Designing a nanobody against a CMP/dCMP-type deaminase domain

A glutamate on a helix, with leucines close by, marks this site on a CMP/dCMP-type deaminase domain-containing protein. All structures and outcomes here were computed, and none was checked by experiment.

Target: MADETIVLNQLDEARLARQLKWDRRFLEIAQKVADWSKDPSTKVGTIIIDRNNRLVSTGYNGFPQGVLDLPERYNDRNAKYSMIIHSELNAIIFAKRDLRGYTLYSYPLQPCDRCAGPIIQTGIKRCVAPPCPPDKDTRWQKSFQVAQTMFKEAGVRLDLIELSPKYLGGISA

Starting nanobody: EVQLVESGGGVVQPGGSLRLSCVASRIFLKYFAYAWYRQTPGNQRDWLATIYSDGSTKYADSVKGRFTVSRDNAKNTVYLQMNSLRPEDTALYYCRDLSFGYWGQGTLVTVSS

Computed backbone of the complex, before any changes:
């Protein structure tokens, strides 16, 4: 068993290590974008990267432009849920271009089922996010499973990549 | 394509110990996080422990102090050392790859007098 894994060629390991290095860098940018969110409890950031590793778009969760960021709206679950735009959707809308073949990075969580559809329809081919900590995932599990099913059927790759330890706590809040 | 195979389950008396193994194939385990779960009939799978690629760990309160998750990257294997076993620990135990979502087939642990 272990010998079979060791026989995977070193070039495949080197390519994997390089992919993980860049994925972590891009997830750190998404985390910085998430910090701009005015949502006091759930701060989510998304970036979109083209085929040449160039930053194309950013988005964070928040009310639409021009809608007032009143604290009482963020503290009222019904108002917040009705008014908030997900970071993934904002990043897609603000891109203002064809996204076929691009990669979407979201932090701190993978896209939910409601964002999976729009992502698929843009032609984005790969999504990257940190894995949901198992001790925190019970309320999100169904939505994430639906999104994973949609991505698999549509041929959108979803990679769940852990960050360095200093970023792992961003989901627990 | 990634495959996870659990082993080490069996029958043990209360207070006893078992060590479970999860061997991963077709992946470099050292770059990824793994978790152990267990399931009793009619219930959802319960998370027990996670080990991250940097070696750090987290445990569910129900097993903290009794179970230890560890990894041997050279053998592409994750372990769950289970001590001070109780009848309520009887379950089918699974390992899971947190990055790709693969599950093993499970290994049965029975704690009975």

Numbering runs sequentially along each chain, with no antibody scheme. At the start, the binder's CDR1 lay against the target helix carrying E13 and L16, CDR2 met target E162, and CDR3 reached target P131, P134 and L160. Each step mutated the binder and was compared with the incumbent, the best design so far.

Step 1. F28R, in CDR1, seemed to hurt predicted binding. The phenylalanine had packed against target L8, E13 and L16. Arginine formed a salt bridge with E13 but left both leucines. Binder R96 also paired with target D137, yet the new charge pairs apparently could not repay the lost hydrophobic contact.

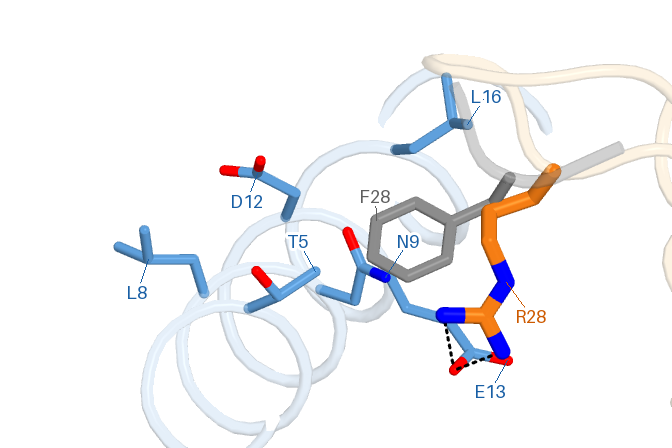
F28R near target L8, E13 and L16, with the old side chain gray, the new one orange and target residues blue. Only one of the repeated predictions is pictured each time, with dashes for its possible hydrogen bonds; a bond that most other predictions lack is treated as absent in the text.

Step 2. F28I left predicted binding about unchanged. Isoleucine gave up target L8 but kept E13 and L16, while binder Y52 picked up target P165. This suggested that covering L16 mattered more than having an aromatic ring. The incumbent stayed.

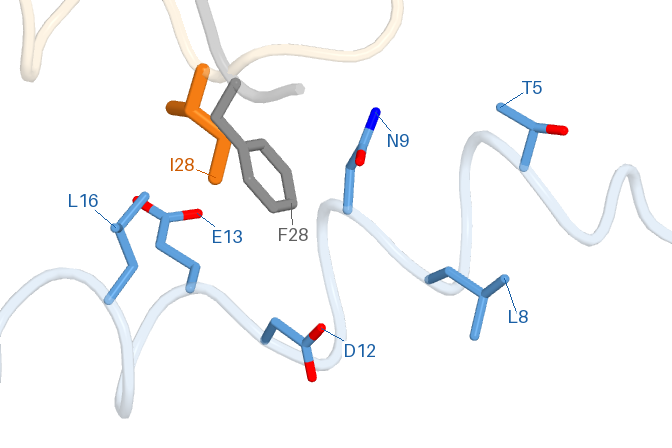
F28I beside target L8, E13 and L16.

Step 3. The R26D, A33S, Y52W mutant was classed as strongly affinity-reducing in the prediction. Position 26 in CDR1 had no stable target contact either way. S33, also in CDR1, gained a hydrogen bond to target E162, which W52 in CDR2 only grazed, as tyrosine had. These contacts did not explain the drop.

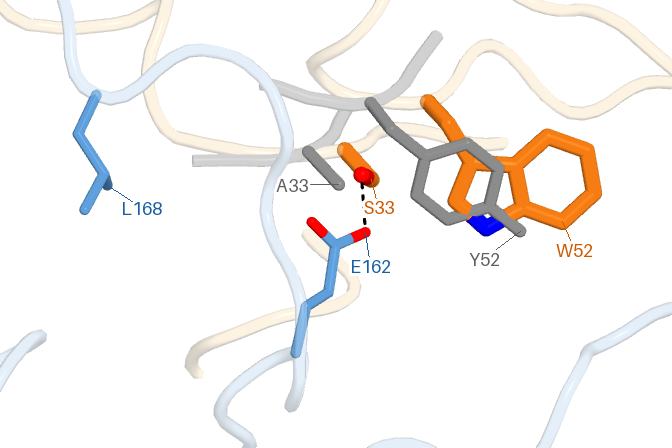
Y52W and A33S with target E162 and L168.

Step 4. I27Y with F32L, both in CDR1, was evaluated, and the computed call was very unfavorable. I27 had brushed target L8, and F32 had rested on target L16. The variant could not be placed reliably. Shrinking F32 may have weakened the helix contact, or tyrosine may have disturbed the loop.

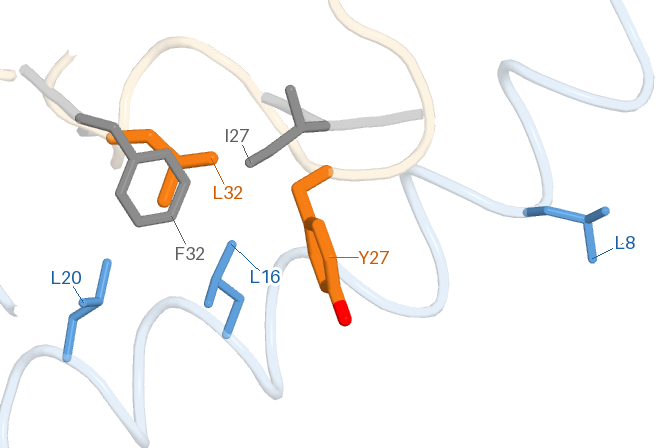
I27Y and F32L near target L8, L16 and L20.

Step 5. K30H, in CDR1, gave a binder predicted to be looser than the incumbent. Lysine's salt bridge with target E13 became a hydrogen bond, and the pose moved. Histidine is shorter and mostly uncharged at neutral pH, so it probably made a poorer partner for the carboxylate.

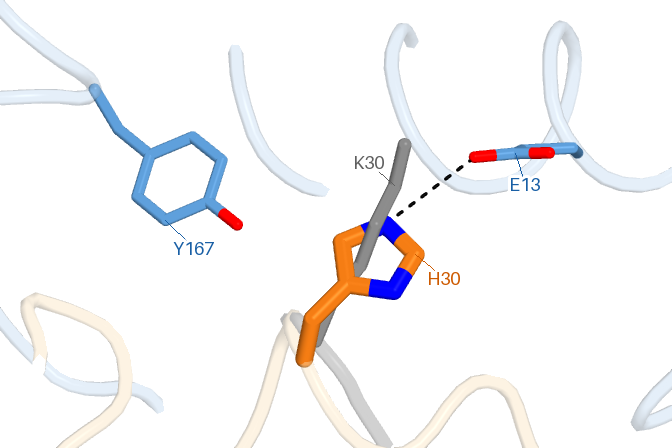
K30H with target E13 and Y167.

Step 6. F28S, A33R and A35F together seemed to hurt modelled binding badly. No trustworthy pose emerged. Serine removed the ring that had covered target L8 and L16, while bulky side chains replaced CDR1 alanines lying just within reach of target E162 and P134. Either lost packing or crowding could have been responsible.

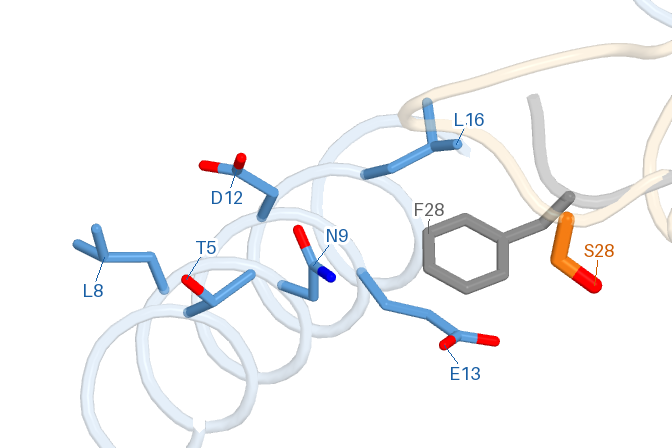
F28S near target L8, E13 and L16.

Step 7. K30R and L98Q were made together, and predicted binding declined steeply. R30 preserved the salt bridge with target E13. In CDR3, L98 had packed on target P131 and P134, whereas glutamine only skimmed them and L160. The binder shifted, bringing its F28 onto target D12 and its F100 onto target D159. A polar amide facing nonpolar proline rings was the likelier problem, though it was not tested alone.

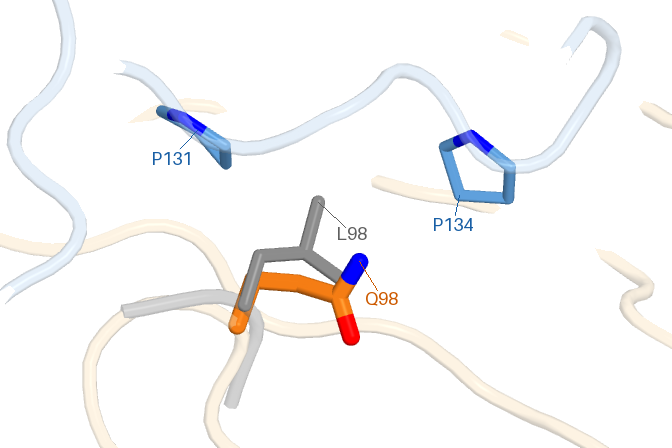
L98Q beside target P131 and P134.

Step 8. The CDR2 mutant S53R, K58R came out roughly affinity-neutral in the prediction. R53 kept the backbone hydrogen bond to target E162, lost serine's side-chain bond, and approached the like charge of target R24. R58 turned a faint contact with target D135 into a salt bridge. As the pose moved, binder D54 neared the similarly charged target E162, and binder F100 met target N9. Gains and penalties may have cancelled, and the incumbent stayed.

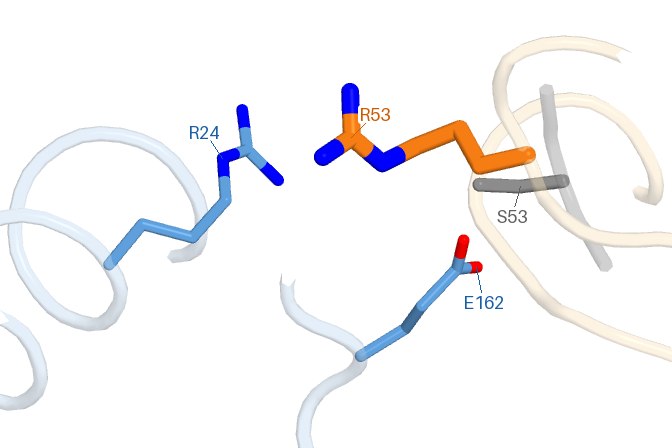
S53R between target R24 and E162.

Step 9. For K30R, A33N and L98Q, the computed verdict was strongly unfavorable. This repeated step 7 with an asparagine added near target E162, and the model gave no dependable pose. The result fit the suspicion about glutamine at 98 without isolating it.

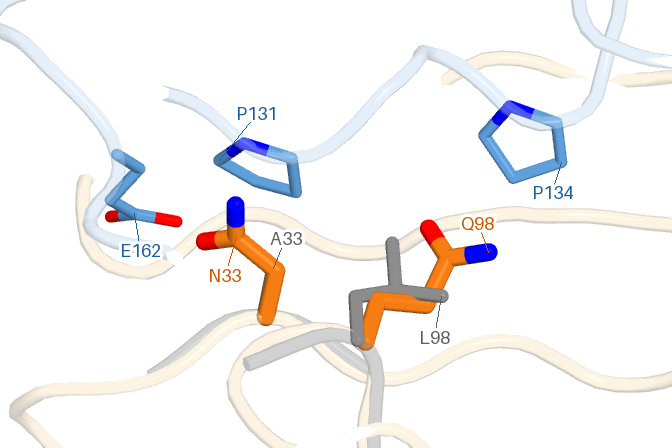
L98Q and A33N laid onto the earlier design's pose, with target P131, P134 and E162.

Step 10. Y52L, S53T and S99N gave a binder expected to be much looser than the incumbent. Y52 had hardly reached target E162, but S53 had hydrogen-bonded to it, and S99 in CDR3 had bonded to the backbone of target L160. Larger side chains might have upset these close polar contacts, but the placement was too uncertain to tell.

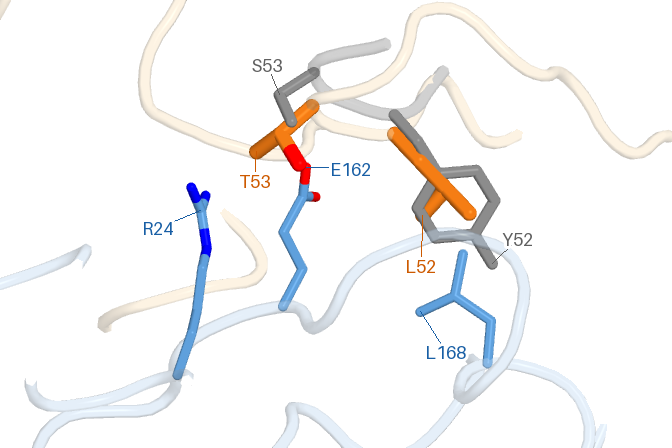
S53T and Y52L laid onto the earlier design's pose, with target R24, E162 and L168.

Step 11. A33M, F100R and G101L together seemed to help predicted binding. Methionine reached target P131 and E162, where alanine had made little contact. In CDR3, R100 replaced a glancing touch on target D159 with a salt bridge, despite the nearby positive charge of target R157. L101 packed on target Q148, L158 and L160, where glycine had made no steady contact. The pose adjusted, and binder F28 gained target D12. Filling these underused positions plausibly helped, though the credit could not be divided. This became the incumbent.

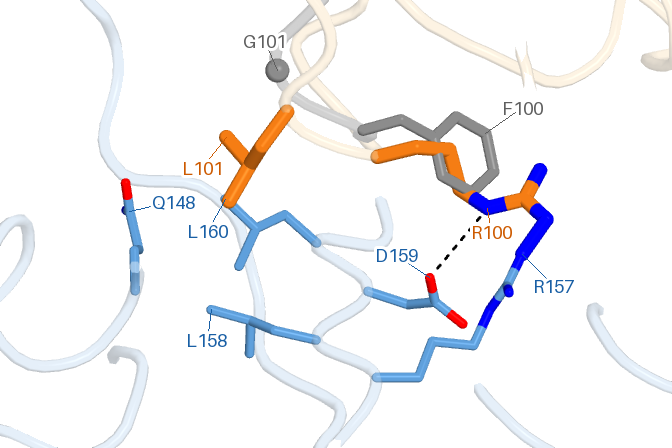
F100R and G101L with target Q148, R157, L158, D159 and L160.

Step 12. L98M was introduced, and predicted binding improved. Both side chains packed on target P134, and binder L101 lost target L158, so the contacts offered no clear explanation. Flexible, nonpolar methionine may simply have fitted the proline better. The mutation was carried forward.

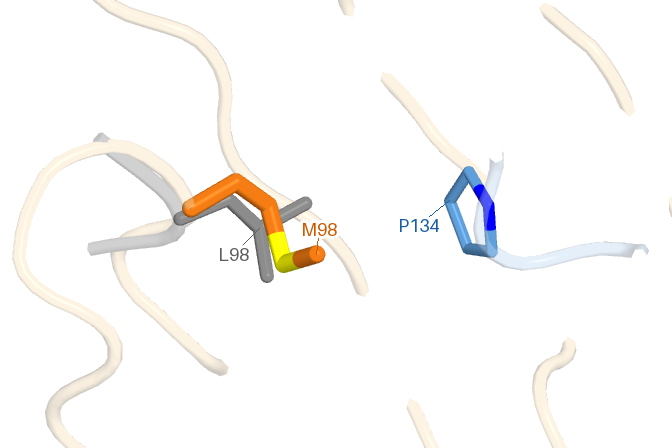
L98M against target P134.

Step 13. The S53P mutant was predicted to be affinity-reducing. Serine had bonded to target E162 through both backbone and side chain, and proline scarcely touched it. Proline has neither a backbone NH nor a hydroxyl. Since R53 had kept the backbone bond in the neutral step 8, that bond may have been the more important one.

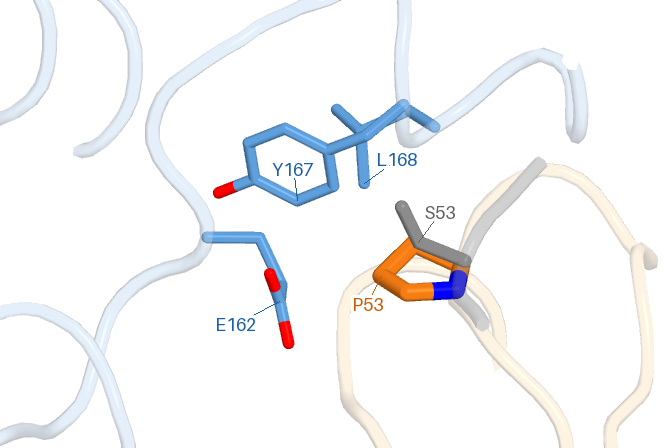
S53P near target E162, Y167 and L168.

Step 14. K58Y, S99A and L101K were assessed together, and the computed call was heavily unfavorable. K58, which by now formed a salt bridge with target D135, became a tyrosine brushing target P165. A99 lost serine's hydrogen bonds to target L160. K101 still packed on target Q148 and L160, but put a charge beside that leucine. The pose shifted, and binder R100 left target D159 and R157. Binder M33 gained a backbone bond to target E162 and binder Y52 met target L168, apparently too little to offset the lost polar anchors.

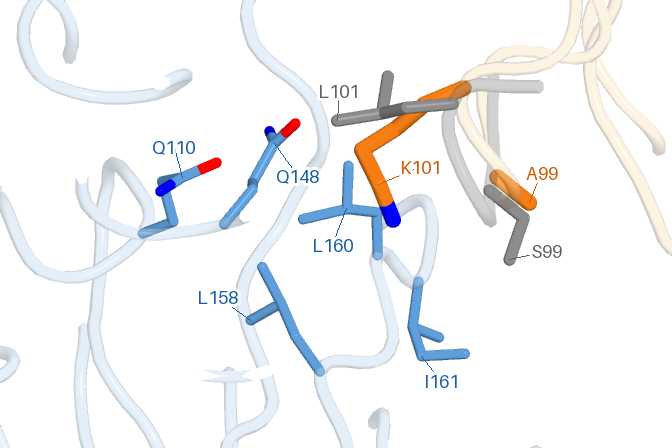
L101K and S99A with target Q148, L158, L160 and I161.

Step 15. F28Y with Y52R gave a binder predicted to be tighter than the incumbent. Y28 left target D12, kept its packing on E13 and L16, and added a hydrogen bond to the backbone of target N9. R52 kept tyrosine's packing on target E162 and added a salt bridge. Binder M33 also gained a backbone bond to E162, while binder S99 lost its side-chain bond to target L160. Each mutation added a polar contact while retaining packing, so either could have helped. Both were kept.

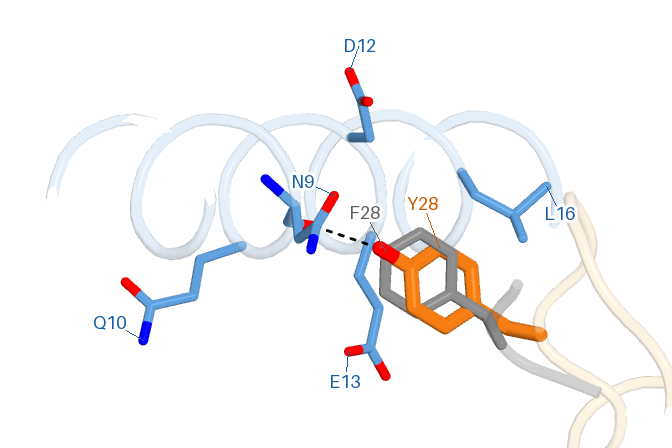
F28Y with target N9, D12, E13 and L16.

Step 16. M98V with R100E seemed to hurt predicted binding. Valine packed on target P131 as well as P134. Glutamate lost all of arginine's contacts, including the salt bridge with target D159 and a hydrogen bond to the backbone of target L158. The pose moved: binder R26, A35 and S99 gained contacts, while binder Y28, F32 and M33 lost some. Placing an acid near D159 was the likelier cause, although valine was not tested separately.

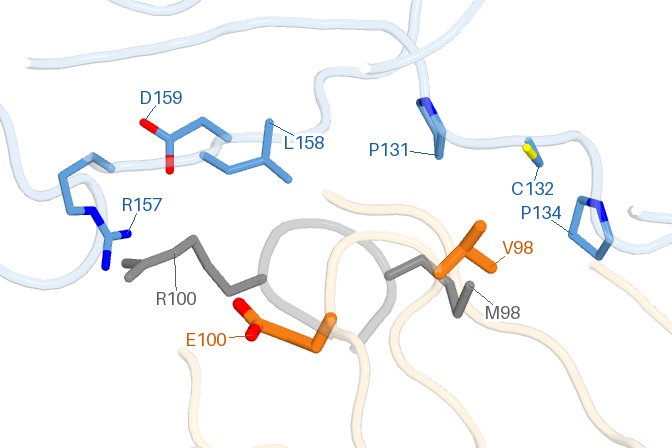
M98V and R100E with target P131, P134, R157 and D159.

The best design was the one from step 15, carrying F28Y, A33M, Y52R, L98M, F100R and G101L. It was predicted to bind far better than the start, with a confidently modelled interface.

Final nanobody: EVQLVESGGGVVQPGGSLRLSCVASRIYLKYFMYAWYRQTPGNQRDWLATIRSDGSTKYADSVKGRFTVSRDNAKNTVYLQMNSLRPEDTALYYCRDMSRLYWGQGTLVTVSS

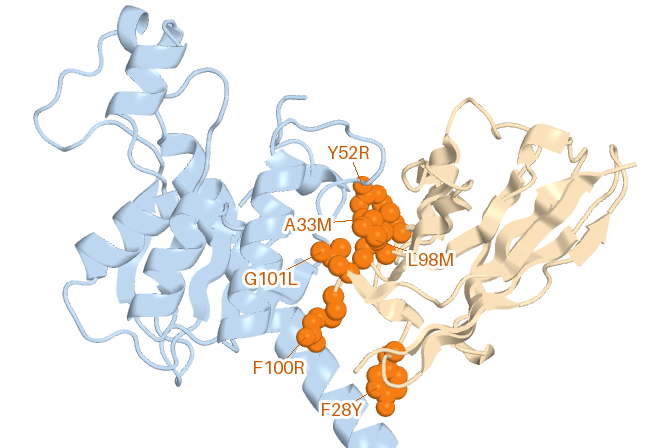
The whole final complex, with the target pale blue, the binder pale orange and side chains that differ from the start as orange spheres.

The predictions favored hydrophobic cover for the target's L16 and L20, supplied by binder Y28, Y31 and F32, and positive partners for its acids: binder K30 for E13, R52 for E162, K58 for D135 and R100 for D159. They also favored nonpolar side chains on the target's prolines, with binder M33 on P131 and M98 and framework W47 on P134, plus binder L101 against target Q148 and L160. Serines at binder 53 and 99 preserved backbone hydrogen bonds to target E162 and L160. Several of these preferences rested on combined mutations or on contacts alone.

The clearest things to avoid, as modelled, were arginine at binder 28, histidine at 30 and proline at 53. Glutamine at 98, glutamate at 100 and replacements for S99 were also suspect, but appeared only alongside other mutations.